The binding site on this DUF4123 domain-containing protein from Gammaproteobacteria posed a problem of mixed chemistry. Nonpolar side chains, many on loops, lay beside amides and positive charges, so a binder had to cover greasy surface without leaving buried polar groups short of partners.

Target sequence: MATDANGYNPEQDLTMILAHYQPTSVVHSAGLAEQCLQEWPERPAEAECLRLPFEDPNSAFPLPRLFDLALVTDTLEELPQQQGQKLLGQLRNMGATRIAVYVRDGSPWRFQDFIGMGFTRLYHYTDPVNATLFAYDLDTYNYVREWNNPENWANPEMWDKARW

Starting minibinder, 82 residues: GLEDLSLREAFDLFEREVRRRIGSEEIREYLEELRRLFDEGRYREILRYMIENVEITAGKLGHDLLRINNVFYEKALEAANQ

Computed backbone of the complex, before any changes:
């Protein structure tokens, strides 16, 4: 169950991803991602951000480089599902090392669509957010997932590390 | 490490490991087209082909194959920009 136990919300969780990985290049789509990038505390001065075209994000490929992080928010709901699947495949295979995808509940997208492409669910935000955060990471560890582990929540010193 | 490979070594590794681990006719045709473009030095067309046909590999590359794919893709991108 995704909960508000730590007080985090989608914006705070995406901000924690930015703070943890400290990417020097971010390819991103749509409003929540842009909001997080604008409010990114201690953003590296050299960080390069590339916005995907809203109406046809697939048209941006090939990207000019392999990016450290992709933030896909508020996008998949506005695309035909086949085009969204293509976008995620392009990002996974040739766009970014790490990917975070935020998708609202009630869209045509199902949990198994993401799992079938190798994504994992980091959080499911219940009412009033009603959305899910998925991630793909080439590394074997997922920082946000480790902090959402119930065993870690029973350990007070992990709470201090996770807050910042 | 993989990052030290030449473009040719990266492609040869990619082709070999994908062919070995994914035994479908669709993958075989995909690799044959990439080999043809590679041998002709048409690196930007490699990028286009991989993009246009991403559904052939999407969801089929495990972590190790994806690392190999990413190394090859990045070197091909670099070569295409030269």
């Amino acid at each position: 169950m995704a909960t508000d136990a730590n007080g985090y919300n989608p914006e705070q969780d995406l901000t924690m991803i930015l703070a943890h990985y400290q990417p020097t290049s971010v390819v991103h789509s749509a409003g929540l991602a842009e909001q997080c990038l604008q409010e990114w505390p201690e953003r590296p001065a050299e960080a390069e951000c590339l916005r995907l075209p809203f109406e046809d994000p697939n048209s941006a490929f090939p990207l000019p480089r392999l990016f450290d992080l992709a933030l896909v928010t508020d996008t998949l709901e506005e695309l035909p599902q086949q085009q969204g699947q293509k976008l995620l495949g392009q990002l996974r295979n040739m766009g970014a090392t790490r990917i975070a995808v935020y998708v609202r509940d009630g869209s045509p997208w199902r949990f198994q669509d993401f799992i079938g492409m190798g994504f994992t669910r980091l959080y499911h935000y219940t009412d009033p957010v009603n959305a899910t955060l998925f991630a793909y990471d080439l590394d074997t560890y997922n920082y946000v997932r480790e902090w959402n582990n119930p065993e870690n929540w029973a350990n007070p010193e992990m709470w201090d590390k996770a807050r910042w | 490490g993989l990052e030290d490979l030449s473009l040719r070594e990266a492609f040869d590794l990619f082709e070999r490991e994908v062919r070995r681990r994914i035994g479908s006719e669709e993958i075989r045709e995909y690799l044959e087209e990439l080999r043809r473009l590679f041998d002709e030095g048409r690196y930007r067309e490699i990028l286009r082909y991989m993009i246009e046909n991403v559904e052939i590999t999407a969801g089929k590359l495990g972590h190790d194959l994806l690392r190999i794919n990413n190394v090859f893709y990045e070197k091909a991108l670099e070569a295409a920009n030269q």

All structures and outcomes here were predicted by a structural model, and none was verified by measurement.

At the start, binder helix 3 lay against target F61, P62 and the stretch from K86 to M94, while helix 4 reached target R65, Y136 and L138. Each step edited the baseline, meaning the best binder so far.

## Step 1: L66V/N70V

On helix 4, binder L66 touched target R92, N93, Y136 and L138, while binder N70 only grazed the surface. In this binder, L66V/N70V boosted predicted binding and became the baseline. V66 kept target R92 and L138, V70 settled against target L66, N93 and L138, and binder R67 gained a salt bridge to target D139. A nonpolar valine probably suited the two target leucines better than an amide had, though neither edit was tested alone.

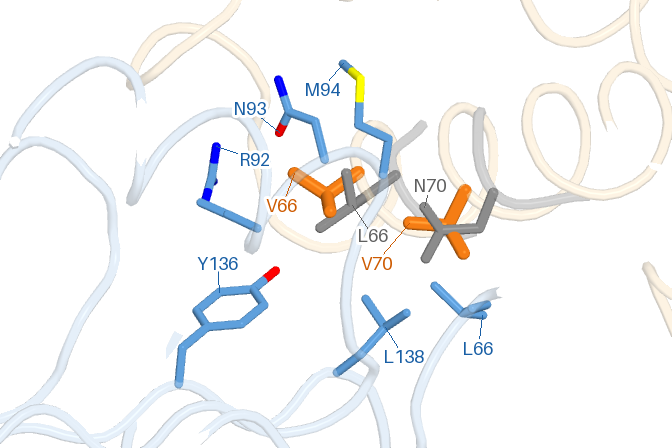
L66V/N70V near target L66, R92, N93 and L138, with old side chains gray, new ones orange and target residues blue. Throughout, dashed lines are the polar contacts of just the one model drawn; the text counts only contacts that most of the models share.

## Step 2: M50D/L61M

Binder M50, on helix 3, brushed target M94, and loop residue L61 made a backbone hydrogen bond to target R92. My read on the M50D/L61M prediction: probably a large loss in affinity. The model could not place the variant reliably, and the baseline stayed. A charge near nonpolar surface may have been costly, but the pair left the cause open.

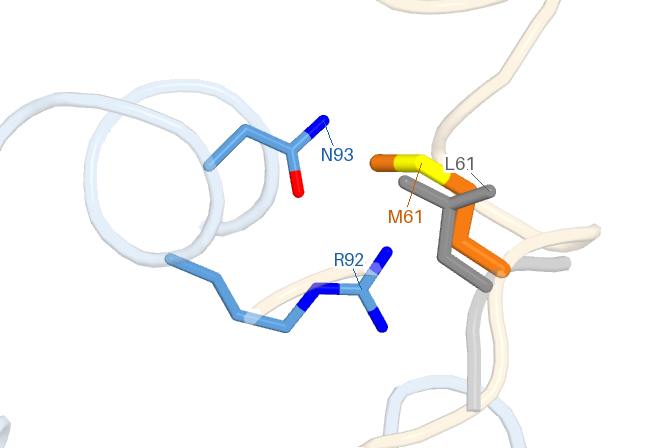
L61M beside target R92 and N93.

## Step 3: V54L

Binder V54, on helix 3, sat against target K86, G89, Q90 and M94. According to the model, V54L likely diminished binding severely, and it was dropped. No dependable bound structure emerged. Glycine lets a neighboring helix approach closely, so valine probably fitted a shallow space over target G89 that could not take leucine.

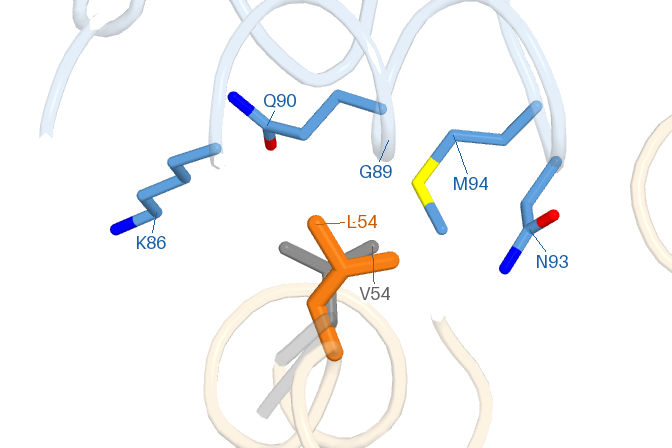
V54L among target K86, G89, Q90, N93 and M94.

## Step 4: H63K

Binder H63, on helix 4, rested on target L138 and hydrogen-bonded to its backbone. Predicted binding by the H63K variant trailed that of the baseline, so histidine stayed. Lysine touched target Y136 instead, and the salt bridge from binder R67 to target D139 disappeared. A flexible chain seemed a poor substitute for the compact, polar ring.

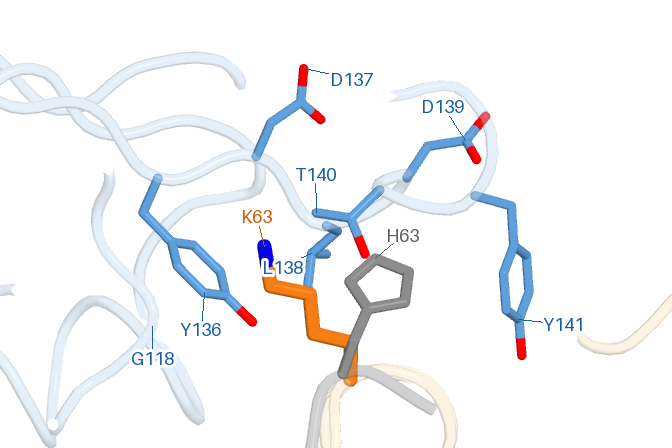
H63K near target Y136, L138, D139 and Y141.

## Step 5: V54Q/R67Y

Binder V54 covered target G89, while R67 on helix 4 held target L138 and paired with D139. In silico, the V54Q/R67Y variant's affinity declined steeply relative to the baseline. It had no credible docked arrangement and was discarded. Glutamine may have crowded the close helix contact, and tyrosine could not supply arginine's charge.

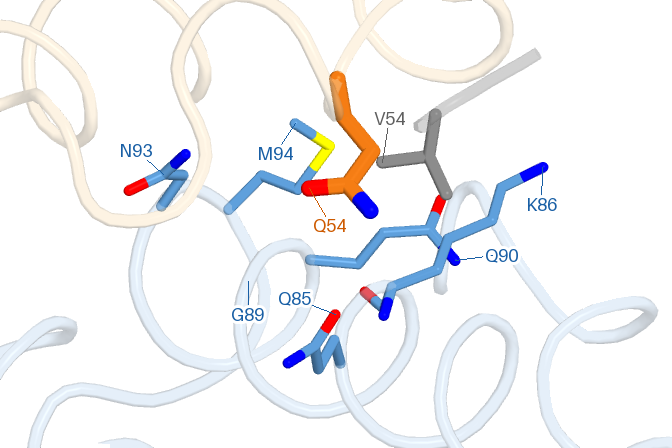
V54Q facing target K86, G89, Q90 and N93.

## Step 6: M50W/L77P

Binder M50 lay at the edge of target M94, and L77 on helix 4 leaned on target R65. The M50W/L77P variant was predicted to engage the target far less strongly than the baseline did. Its placement was uncertain, and neither edit was kept. Proline, lacking a backbone amide hydrogen, could have disrupted helix 4, and tryptophan may have been hard to accommodate.

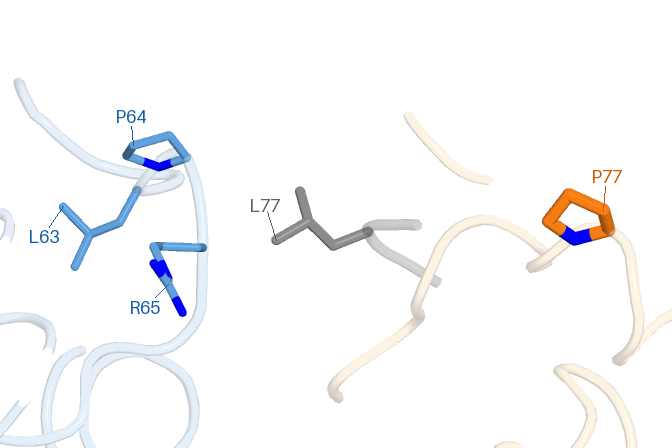
L77P near target L63, P64 and R65, with the variant laid onto the earlier design's pose.

## Step 7: N69D/L77K

On helix 4, binder N69 skimmed target N93, and L77 met target R65. In this binder, N69D/L77K sharply reduced predicted binding and was rejected. No trustworthy complex remained to inspect. Lysine beside the target arginine could have been repulsive, and aspartate may have paid a price for shedding water.

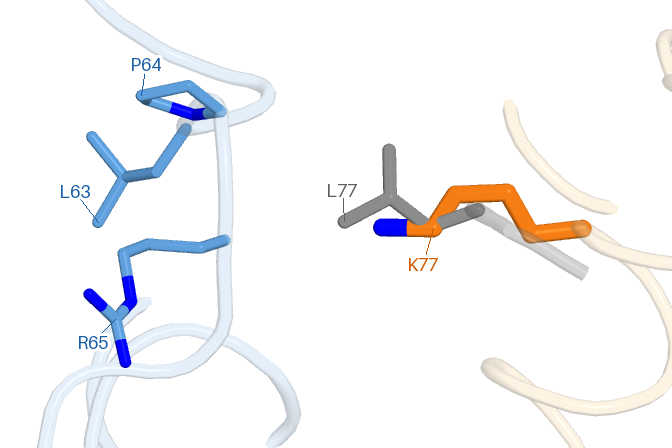
L77K beside target L63, P64 and R65.

## Step 8: I51Y/R67D

Binder I51, on helix 3, contacted target F61 and P62, while R67 engaged target L138 and D139. My read on the modelled I51Y/R67D variant: probably a large loss in affinity. It found no convincing position, and the baseline stood. Tyrosine was perhaps too bulky for the target loop, and aspartate would have turned a salt bridge into a meeting of like charges.

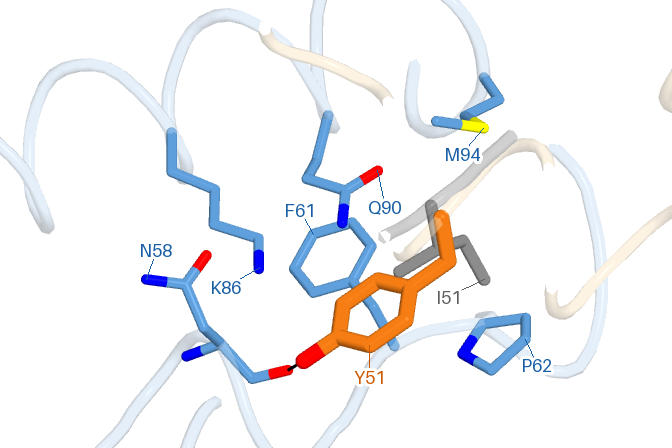
I51Y near target F61, P62, Q90 and M94.

## Step 9: R48E/I51A

On helix 3, binder R48 had no lasting target contact, and I51 lay on target F61 and P62. According to the model, R48E/I51A likely enhanced binding greatly, and it became the baseline. A51 kept both contacts, and binder E48 and L47 reached target P62. Binder E52 added a backbone hydrogen bond to target K86, and V54 regained target N93. The smaller alanine plausibly let the helix seat closer, though the charge reversal may also have contributed.

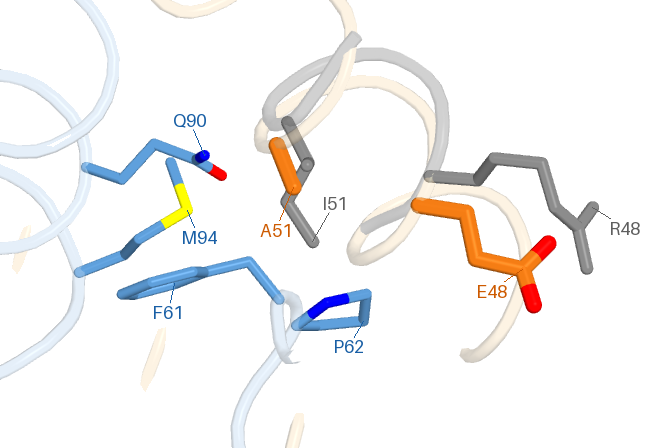
R48E/I51A with target F61, P62, Q90 and M94.

## Step 10: M50L/H63I

Binder M50 scarcely reached target M94, and H63 hydrogen-bonded to the backbone of target L138. Computed binding by the M50L/H63I variant fell far behind that of the baseline, and the pair was dropped. L50 remained marginal, I63 shifted to target Y136, and binder E52 lost its bond to target K86. Isoleucine's side chain cannot hydrogen-bond, which may explain part of the loss.

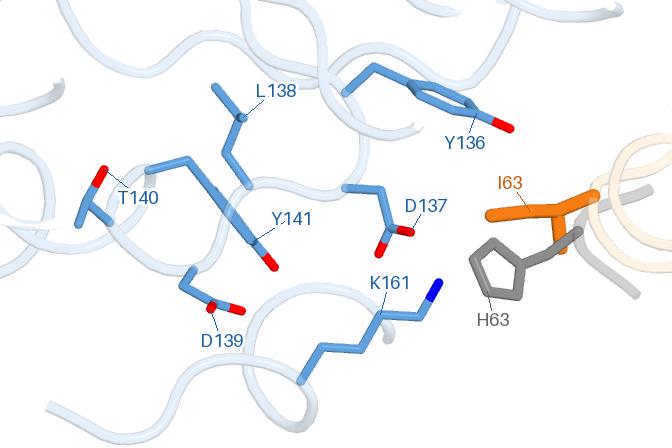
H63I near target Y136, L138 and Y141.

## Step 11: L61M

Binder L61, in the loop between helices 3 and 4, had a backbone hydrogen bond to target R92. In silico, the L61M variant's affinity improved over the baseline, and the edit was carried forward. M61 itself only brushed target R92 and N93. However, binder A51 and A58 gained backbone hydrogen bonds to target Q90 and R92, respectively, and binder N69 closed on target N93. Flexible methionine may have let the helices settle. This pointed to M50D as the trouble in step 2, although the baseline had since changed.

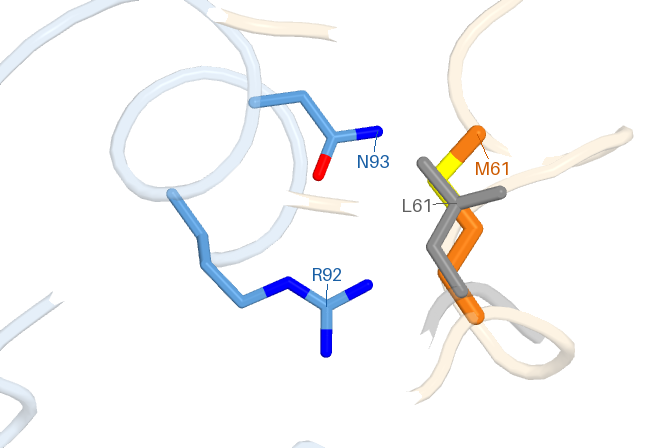
L61M next to target R92 and N93.

## Step 12: A51M/R67V

Binder A51 nestled against target F61, P62 and M94, and R67 touched target L138. The A51M/R67V variant was expected to engage the target much less strongly than the baseline did. It gave no reliable complex and was set aside. Renewed bulk at position 51 may have pushed helix 3 away, but the loss of arginine could also have mattered.

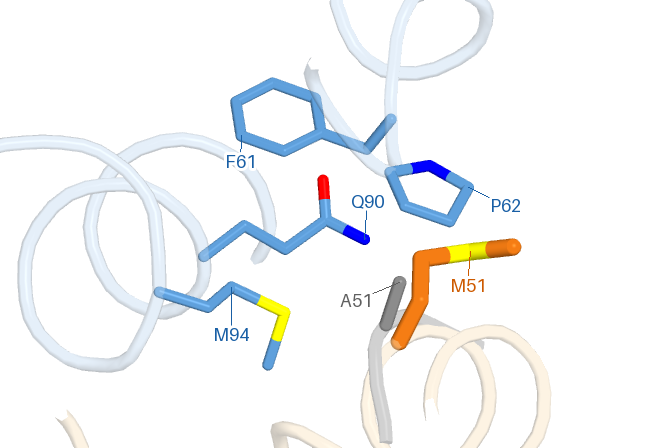
A51M among target F61, P62, Q90 and M94.

## Step 13: A51K/V54A

Binder A51 and V54 together spanned target F61, P62 and the surface from K86 to M94. In this binder, A51K/V54A greatly reduced modelled binding and was not kept. The binding geometry was unresolved. Lysine probably brought a long, charged chain into a tight nonpolar spot, while alanine may have underfilled valine's space.

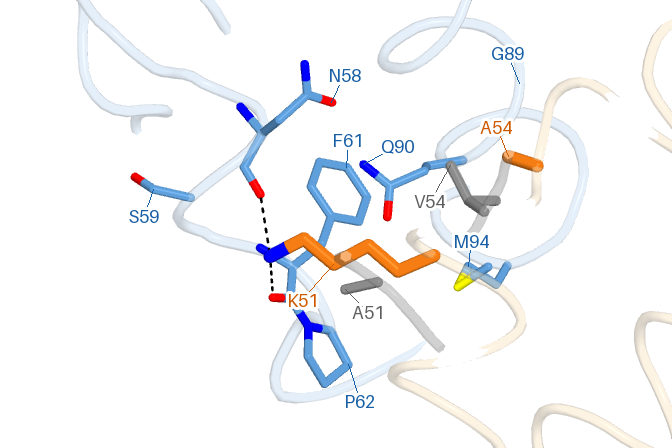
A51K/V54A near target F61, P62, G89 and M94.

## Step 14: H63E

Binder H63 now lay against target Y136 and Y141. My read on the H63E prediction: probably a loss in affinity, so the baseline stayed. Glutamate made only glancing contact with target Y136 and L138, and binder V66 lost target L138. Since both charges had now fared worse here, histidine's ring shape seemed the likelier asset.

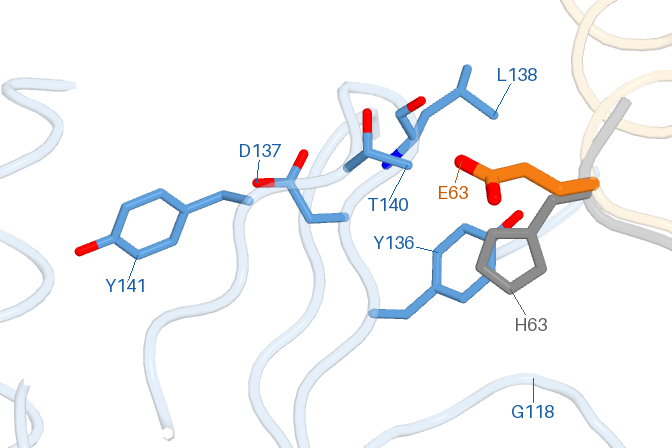
H63E beside target Y136, L138 and Y141.

## Step 15: L47M/A58W

On helix 3, binder L47 touched target P62, and A58 had a backbone hydrogen bond to target R92. According to the model, L47M/A58W likely had no real effect on binding, and it was not adopted. Both interactions survived, and W58 added target Q85, K86 and M117. Binder V54 lost target M94 and binder L77 lost target P64, so gains and losses may have cancelled.

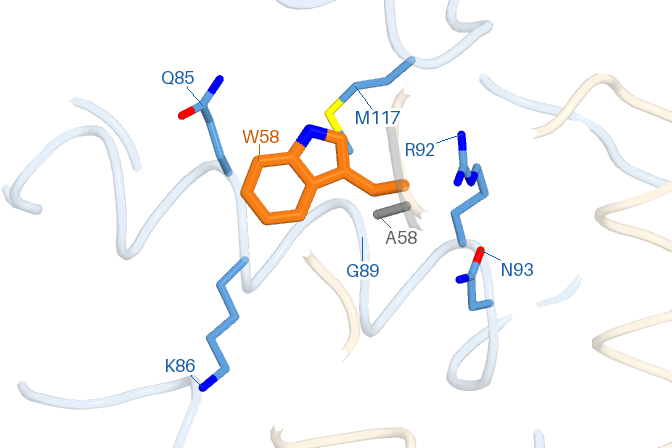
A58W with target Q85, K86, R92 and M117.

## Step 16: D64I/E74Y

On helix 4, binder D64 grazed target Y141, and E74 rested on target L66. Predicted binding by the D64I/E74Y variant trailed that of the baseline by a wide margin, and it was discarded. I64 made no stable contact, whereas Y74 lay against target R65, L66 and M94 and hydrogen-bonded to their backbone. Binder A51 and A58 lost their backbone bonds, perhaps reflecting a shift of helix 3, but the contacts did not explain so large a drop.

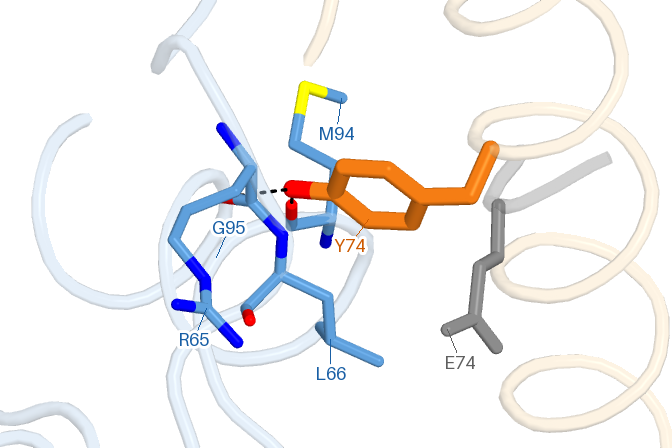
E74Y near target R65, L66 and M94.

## Step 17: A58Y/H63M

Binder A58 shared a backbone hydrogen bond with target R92, and H63 contacted target Y136 and Y141. In silico, the A58Y/H63M variant's affinity declined relative to the baseline, which was retained. Y58 kept the bond and added target Q85, G89 and M117, while M63 traded target Y141 for L138. Binder V66, N69 and V70 all lost contacts, suggesting that helix 4 had loosened.

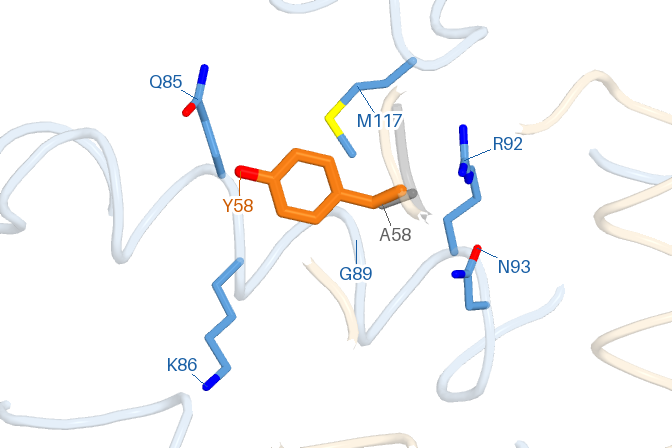
A58Y with target Q85, G89, R92 and M117.

## Step 18: A51S/V66L

Binder A51 met target F61, P62, Q90 and M94, and V66 touched target R92 and L138. The A51S/V66L variant was predicted to engage the target less strongly than the baseline did, and was dropped. S51 hydrogen-bonded to target Q90 but lost M94. Binder L66 recovered target N93 and Y136, while binder A58 lost its bond to target R92. Either serine's polarity or leucine's bulk could have disturbed the fit.

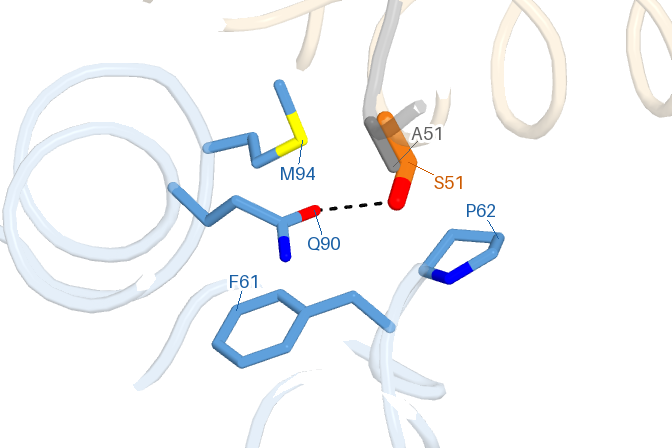
A51S among target F61, P62, Q90 and M94.

## The resulting design

The best design was the step 11 baseline, R48E/I51A/L61M/L66V/N70V. It was predicted to bind far better than the start, with a confidently modelled interface.

Final sequence: GLEDLSLREAFDLFEREVRRRIGSEEIREYLEELRRLFDEGRYREILEYMAENVEITAGKMGHDLVRINVVFYEKALEAANQ

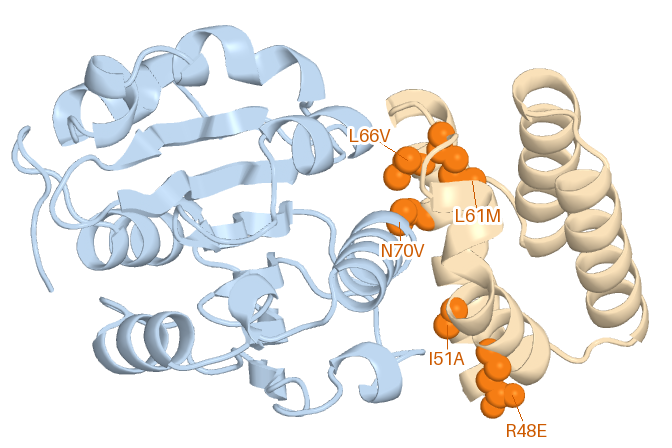
The whole final complex, with the target pale blue, the binder pale orange and side chains that differ from the start as orange spheres.

The predictions favored compact side chains along two closely seated helices. On binder helix 3, that meant alanine at 51 against target F61, P62 and M94, with E48 nearby, and valine at 54 over target G89. On helix 4, they favored valines at 66 and 70 around target L138, histidine at 63 against target Y136 and Y141, and leucine at 77 by target P64 and R65. Methionine was preferred to leucine at loop position 61. Binder E52, T57, A58 and N69 supplied polar partners for target K86, R92 and N93.

Only the preferences at binder positions 54, 61 and 63 rested on single edits, leaving the others less certain. Within that limit, the predictions argued against bulk or charge at 51, replacing V54 or H63, acid at 67, and proline or lysine at 77. Every variant that changed binder M50 also fared much worse, despite its slight contact. Variants with large aromatics at 58 or 74 gained local contacts without gaining predicted affinity, so preserving the close fit of both helices appeared to matter more than covering extra surface.